User: The target is integrase from the Stutzerimonas stutzeri group.

Target sequence: MISHILARIRWNGLSPLHQRRHSTRIKVMLNAMAERFPHLKHPEQVKLKHLCWLHDMWLIKQGFADATRSDYKRSMALLVAALGGSLHWQSALNMTKDSRKGGRPETCKAIKTKRRS

Starting minibinder: EEEEDDLSEEEVRFMRELLAVMREARRLLDEGREEEAIRKVEEFMKRNGEPYFREAFEEGDFESYYNSLEESLERYERRRRRRRRQ

The two are predicted to dock like this:
């Protein structure tokens, strides 16, 4: 399953380094999905609910820093496209750039470096 | 065939409880009690058998992580309501 999905990714001119980084993150996510949903054997069996689980449960549970979480979301967008993801899937997974800070005031005066690798 | 939910009852409970703990942690952060806020989240994660990753609490990441968790639950609730209305 994993190798078949990876073969379907559209890289759109990304450098070999970025392709490797995305491939690594996608493999991590697909392995997590296969562990949670052990009956998934073929790419066509992956549905929106499995991607929602990745986005809404697994990714949250990892506790990644903001930059790392954004990297995983970018990799997930490539994964969704490789699976033939519709606009509905993209909307349900919030695949657009989203930096909303709508919850609370910035009372914890945190200064983030913009550099995260 | 569609299964009932993309998240199990246990997973939904975990996310709801984590959100409640993070609301408490936010109040403590507002009071300048950073170490207590971190400890509350760590104790919750330890109690639930999950590895704790402090990255979300590094320098300003708390609010972004909290918002992501809240949005994830809202998205789940919308999906659940649509399935039930069918």
């Amino acid at each position: 399953m994993i190798s078949h999905i990876l073969a379907r990714i559209r890289w759109n001119g990304l450098s070999p380094l970025h392709q490797r980084r995305h491939s690594t993150r996608i493999k991590v996510m697909l392995n997590a999905m296969a562990e949670r949903f052990p009956h998934l054997k073929h790419p066509e069996q992956v549905k929106l609910k499995h991607l929602c689980w990745l986005h809404d449960m697994w990714l949250i549970k990892q506790g990644f820093a903001d930059a790392t979480r954004s990297d995983y979301k970018r990799s997930m967008a490539l994964l969704v496209a490789a699976l033939g993801g519709s606009l509905h899937w993209q909307s349900a997974l919030n695949m657009t750039k989203d930096s909303r800070k709508g919850g609370r005031p910035e009372t914890c005066k945190a200064i983030k470096t913009k550099r995260r690798s | 065939e569609e299964e009932e939910d993309d998240l199990s009852e246990e997973e939904v409970r975990f996310m709801r409880e984590l959100l409640a703990v993070m609301r408490e942690a936010r109040r403590l952060l507002d009071e300048g009690r950073e170490e207590e806020a971190i400890r509350k989240v760590e104790e919750f994660m330890k109690r639930n058998g999950e590895p704790y990753f402090r990255e979300a609490f590094e320098e300003g990441d708390f609010e972004s992580y909290y918002n992501s968790l809240e949005e994830s639950l809202e998205r789940y609730e919308r999906r659940r309501r649509r399935r039930r209305r069918q």

Advisor: All structures and binding outcomes here are computed predictions, not assay results.

User: So if I introduce p.Ala56Val into the binder, does binding go down?

Advisor: No, predicted binding rises sharply. In helix 3, Ala56 only grazes the target's loop at Gly63 and Phe64. The bulkier valine rests against Gly63, the binder shifts, and its Met15 reaches target Ile60, suggesting a snugger fit. This becomes the template, the best design so far.

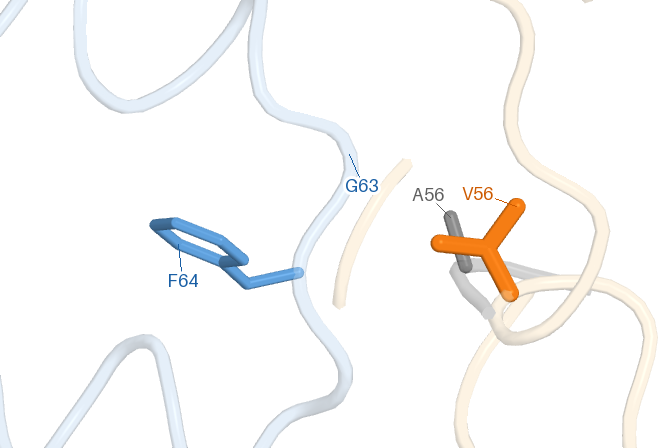
p.Ala56Val near target Gly63 and Phe64, with the old side chain gray, the new orange and target residues blue. Dashes in these pictures mark polar contacts in a single prediction; some don't hold up in repeat predictions, and the text doesn't count them.

User: Assuming p.Glu11Tyr were built, would it beat the template?

Advisor: Probably not; it is predicted to fall far short. Glu11, in helix 1, forms a salt bridge with target Arg36, hydrogen-bonds to Trp53 and lies against Met57. Tyrosine lacks the charge, a plausible cause, but the variant has no reliable modelled placement to inspect.

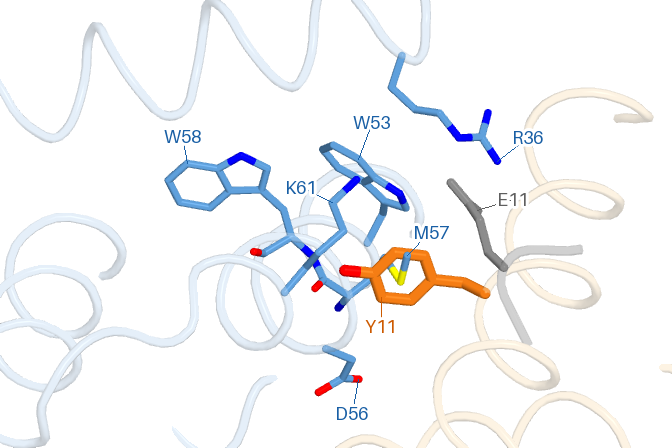
p.Glu11Tyr overlaid on the template's pose, near target Arg36, Trp53 and Met57.

User: Does p.Asp6Tyr/p.Leu7Phe compromise recognition of the target?

Advisor: No, predicted recognition improves. In the N-terminal loop, Tyr6 keeps aspartate's contacts with target Lys49 and Cys52 and adds Trp53. Phe7 stays on Met57 but trades Trp53 for Asp56. Broad rings may cover this target helix better, though neither mutation can be credited alone. Both join the template.

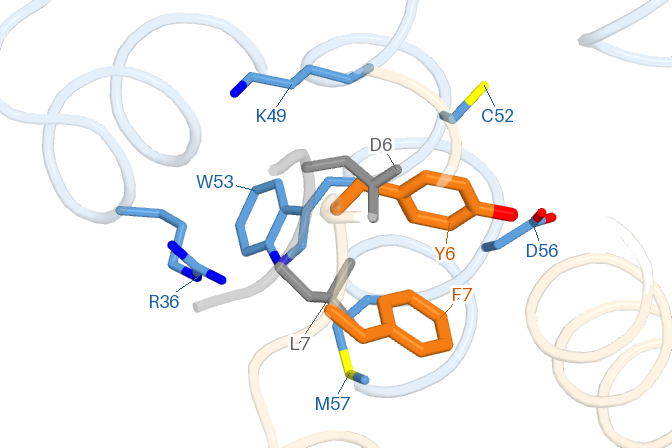
p.Asp6Tyr/p.Leu7Phe near target Lys49, Cys52, Trp53, Asp56 and Met57.

User: Quick q: does p.Tyr65Ala make the binder bind better?

Advisor: No, predicted binding stays about the same, so the template stands. Tyr65, in helix 4, leans on target Ile60 and hydrogen-bonds to its backbone, whereas alanine just brushes Arg69. Binder Met15 also leaves Ile60, but new contacts from Phe7 to target Trp53 and Phe53 to target Lys61 may compensate.

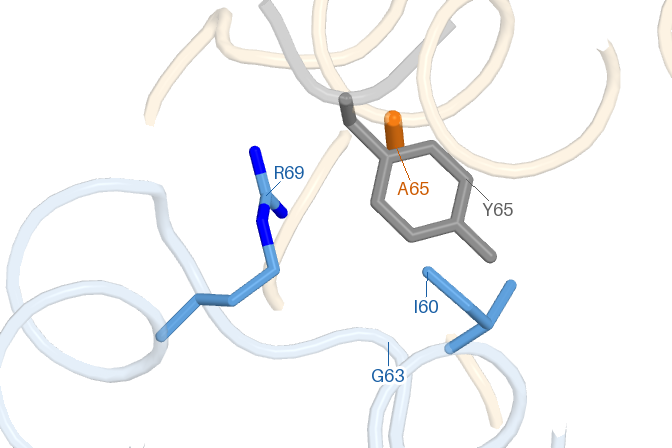
p.Tyr65Ala near target Ile60, Gly63 and Arg69.

User: Can p.Glu50Asp/p.Ser72Met be regarded as beneficial for engaging the target?

Advisor: No, it is predicted to be highly detrimental. Loop residue Glu50 forms a salt bridge with target Lys61, which the shorter aspartate apparently cannot reach. In helix 4, Met72 touches target Asp56 and Ile60 but loses serine's hydrogen bond to Asp56. Either loss could be responsible.

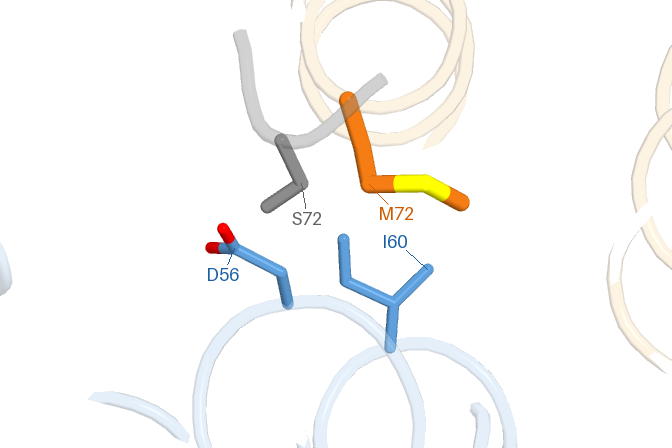
p.Ser72Met near target Asp56 and Ile60.

User: If I introduce p.Glu2Ala/p.Glu11Leu, does binding go down?

Advisor: Yes, predicted binding drops steeply, and the binder's placement is uncertain. In the template, Glu2 in the N-terminal loop touches target Lys47. Leucine, like tyrosine earlier, cannot pair with target Arg36, so I suspect the loss of Glu11, although Ala2 may contribute.

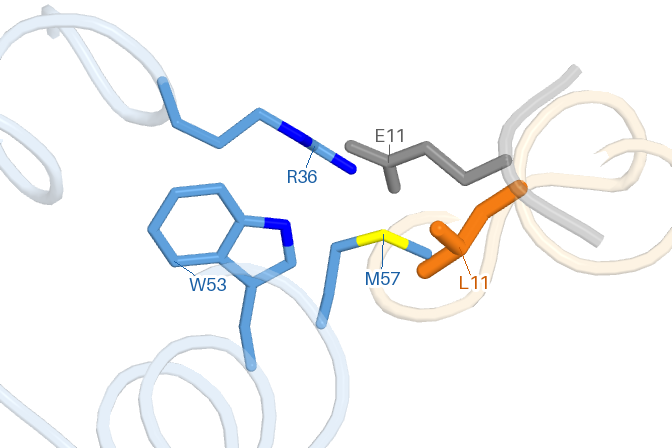
p.Glu11Leu overlaid on the template's pose, near target Arg36, Trp53 and Met57.

User: Would p.Glu50Ala/p.Tyr65Phe beat the template if it were built?

Advisor: Probably not; it is expected to fall short. Ala50 gives up the salt bridge and scarcely reaches target Lys61. Phe65 still rests on target Ile60, but has no hydroxyl for the backbone hydrogen bond. Since even alanine is tolerated at 65, losing Glu50 is the likelier cause.

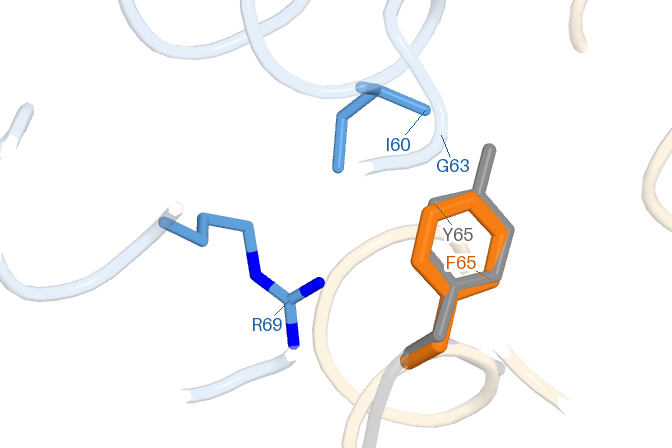
p.Tyr65Phe near target Ile60, Gly63 and Arg69.

User: Does p.Glu4Leu/p.Ser64Ala compromise recognition?

Advisor: No, predicted recognition is essentially unaffected, and the template stays. Loop position 4 has no lasting target contact with either residue. In helix 4, Ala64 replaces serine's hydrogen bonds to target Asp66 and Arg69 with simple packing against Asp66, so those bonds seem dispensable.

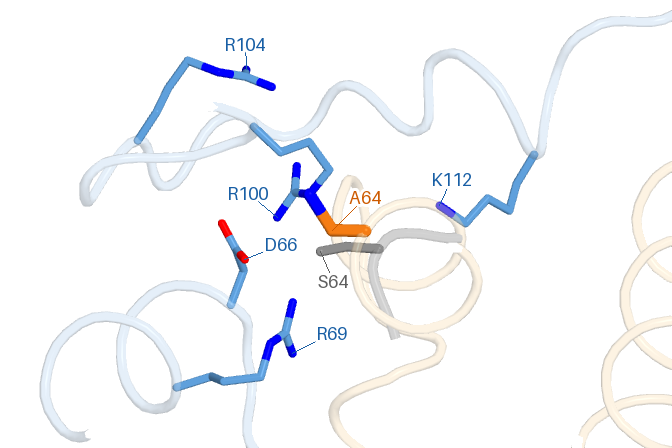
p.Ser64Ala near target Asp66 and Arg69.

User: Quick q: does p.Ser64Tyr/p.Arg75Asp improve binding?

Advisor: No, predicted binding is much worse. Tyr64 drops serine's hydrogen bonds, lying against target Arg69 and Glu106 and bonding to Lys73 instead. Further along helix 4, Asp75 loses arginine's salt bridge to target Asp56, and the binder shifts. Charge repulsion at 75 or bulk at 64 could explain it.

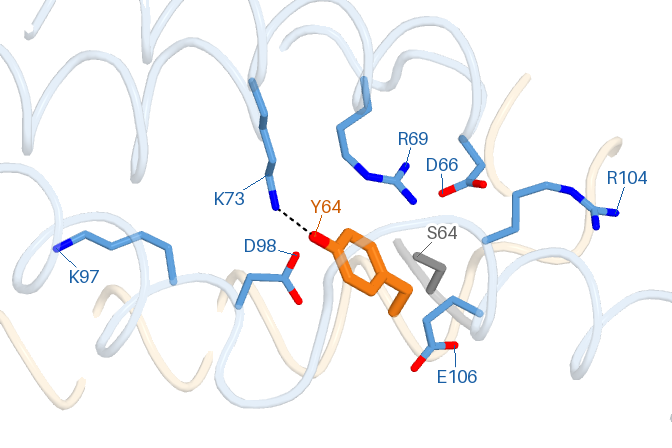
p.Ser64Tyr near target Asp66, Arg69, Lys73 and Glu106.

User: Is p.Val56Thr/p.Arg75Gln beneficial for engagement?

Advisor: No, it is strongly detrimental in the predictions. Thr56 swaps valine's packing on target Gly63 for a hydrogen bond to its backbone. Neutral Gln75 only skims target Asp56, Ala92 and Asn94. The salt bridge is again missing, which points to Arg75, but a polar residue at binder position 56 may also hurt.

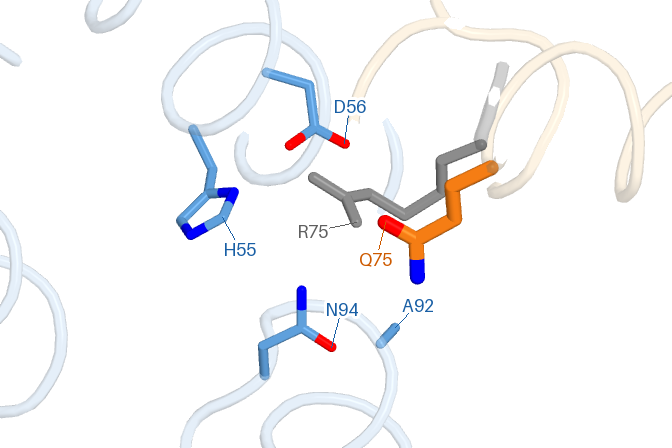
p.Arg75Gln near target His55, Asp56, Ala92 and Asn94.

User: So if I introduce p.Met15Gln, does binding go down?

Advisor: Yes, it is predicted to drop. Met15, in helix 1, nestles against target Met57 and Ile60. Glutamine keeps Met57 and hydrogen-bonds to the Asp56 backbone, but leaves Ile60. These greasy neighbours probably suit a nonpolar side chain better than an amide, which is costly to strip of water.

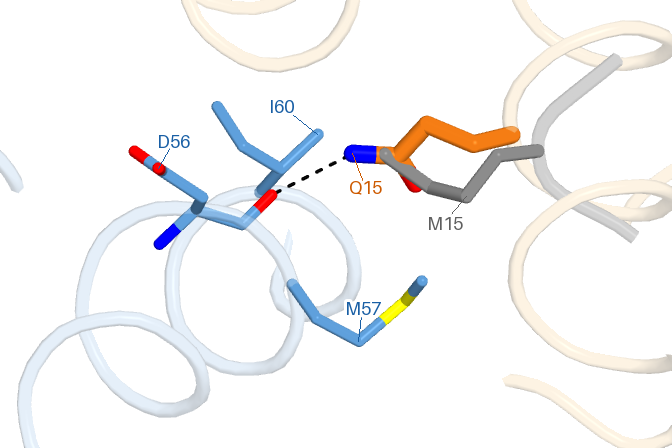
p.Met15Gln near target Asp56, Met57 and Ile60.

User: Assuming p.Glu2Arg/p.Phe14Leu were built, would it beat the template?

Advisor: Probably not; it is expected to trail far behind. Arg2 loses glutamate's contact with target Lys47, perhaps through repulsion. In helix 1, Leu14 touches target Lys61 just as phenylalanine does. The contacts don't explain so large a drop.

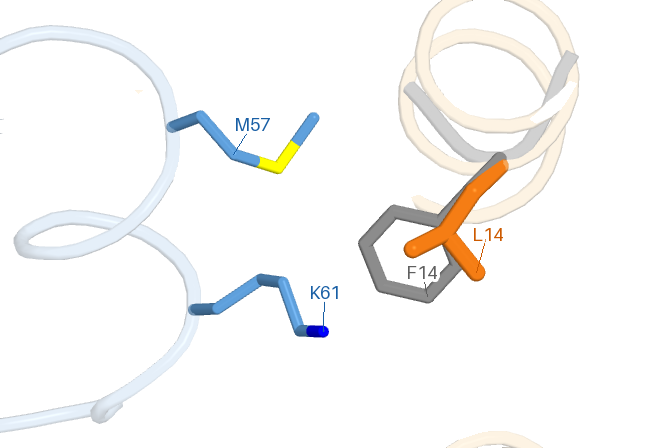
p.Phe14Leu near target Met57 and Lys61.

User: Does p.Glu3Phe/p.Tyr52Ile compromise recognition?

Advisor: No, predicted recognition improves. In the N-terminal loop, Glu3 touches only target Leu48, while Phe3 also covers Cys52 and Ala92, a nonpolar patch suited to a ring. Loop position 52 of the binder has no stable target contact before or after. Phe3 is the likelier contributor, though it isn't tested alone. Both enter the template.

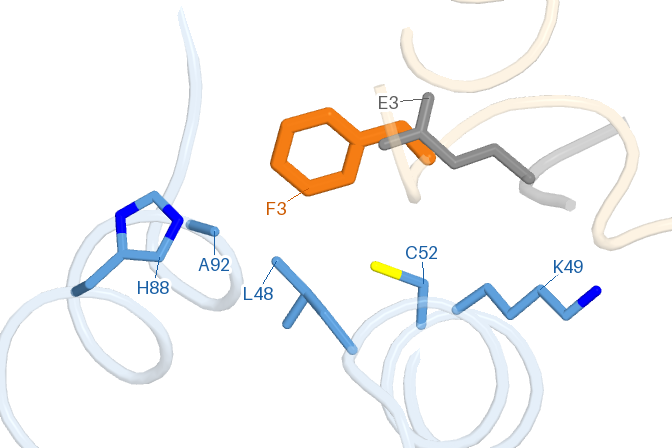
p.Glu3Phe near target Leu48, Cys52 and Ala92.

User: Quick q: does p.Phe7His/p.Arg75His make it bind better?

Advisor: No, it is modelled to bind far worse. The more polar His7 keeps target Met57 but leaves Asp56, and His75 offers Asp56 a hydrogen bond in place of a salt bridge. The binder shifts, and its Ser72 also loses its bond to Asp56. A weakened hold around that aspartate may be the cause.

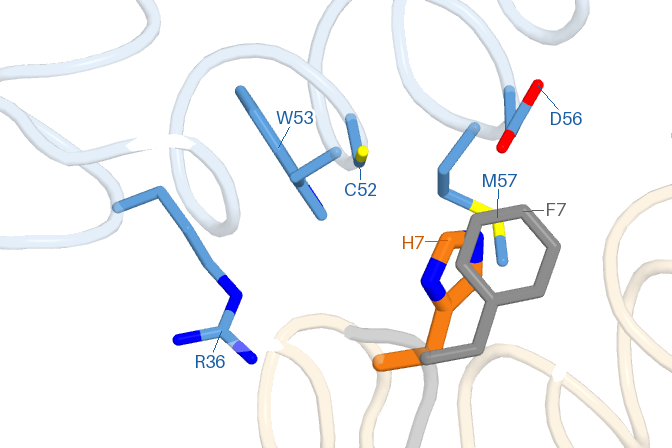
p.Phe7His near target Trp53, Asp56 and Met57.

User: Can p.Tyr6Met/p.Glu63Lys be regarded as beneficial?

Advisor: No, the prediction is strongly unfavorable. Met6 retains tyrosine's target partners Lys49, Cys52 and Trp53, and its backbone bonds to Arg36. In helix 4, Lys63 loses glutamate's contact with target Cys108. The binder moves, with Phe3 leaving target Leu48 and Ala92 and Glu55 losing its hydrogen bond to the target's Ala65 backbone. Either mutation might drive this.

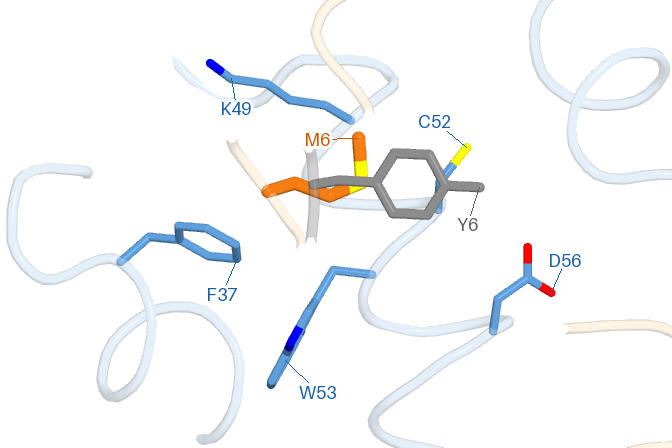
p.Tyr6Met near target Lys49, Cys52 and Trp53.

User: If I introduce p.Phe53Asp/p.Glu59Pro, does binding go down?

Advisor: Yes, predicted binding falls sharply. Loop residue Phe53 lies on target Gly63, and Glu59 grazes Ala65; neither replacement keeps contact. The binder shifts, and Glu55 again loses its bond to target Ala65. Aspartate removes a flat nonpolar surface and proline may distort helix 3, so both are suspects.

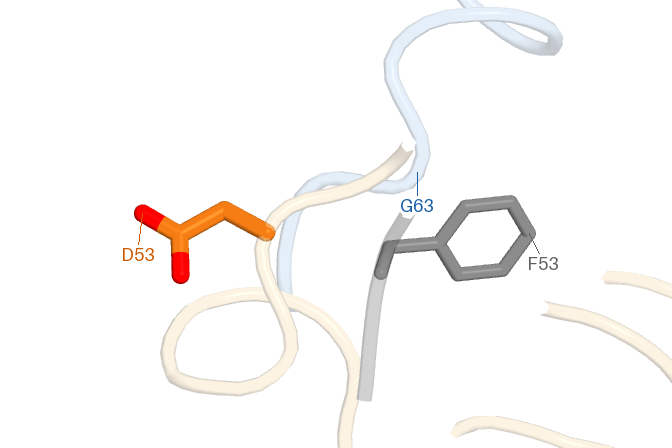
p.Phe53Asp near target Gly63.

User: Which design is best overall, and what does this target want?

Advisor: The best carries p.Glu3Phe/p.Asp6Tyr/p.Leu7Phe/p.Tyr52Ile/p.Ala56Val. It is predicted to bind far better than the start, with a confidently modelled interface.

Final sequence: EEFEDYFSEEEVRFMRELLAVMREARRLLDEGREEEAIRKVEEFMKRNGEPIFREVFEEGDFESYYNSLEESLERYERRRRRRRRQ

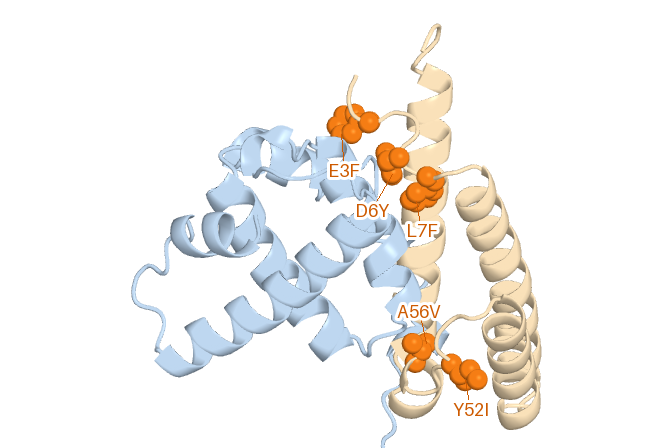
The final complex, target pale blue and binder pale orange, with side chains that differ from the start as orange spheres.

The predictions favor nonpolar coverage of the target helix running through Leu48, Cys52, Trp53, Met57 and Ile60, using rings at binder positions 3, 6 and 7 and methionine at 15. Near the target's Gly63 loop, they favor binder Val56 over alanine, and keeping Phe53.

They also favor keeping the charge pairs: binder Glu11 with target Arg36, Glu50 with Lys61, and Arg75 with Asp56. Every variant that alters one fares worse, although only Glu11 is changed alone. Binder positions 4, 64 and 65 look more forgiving, accepting leucine, alanine and alanine respectively without predicted gain.

The predictions argue against shortening, neutralizing or reversing those paired charged side chains, and against trading nonpolar packing for polar groups, even when a new hydrogen bond appears.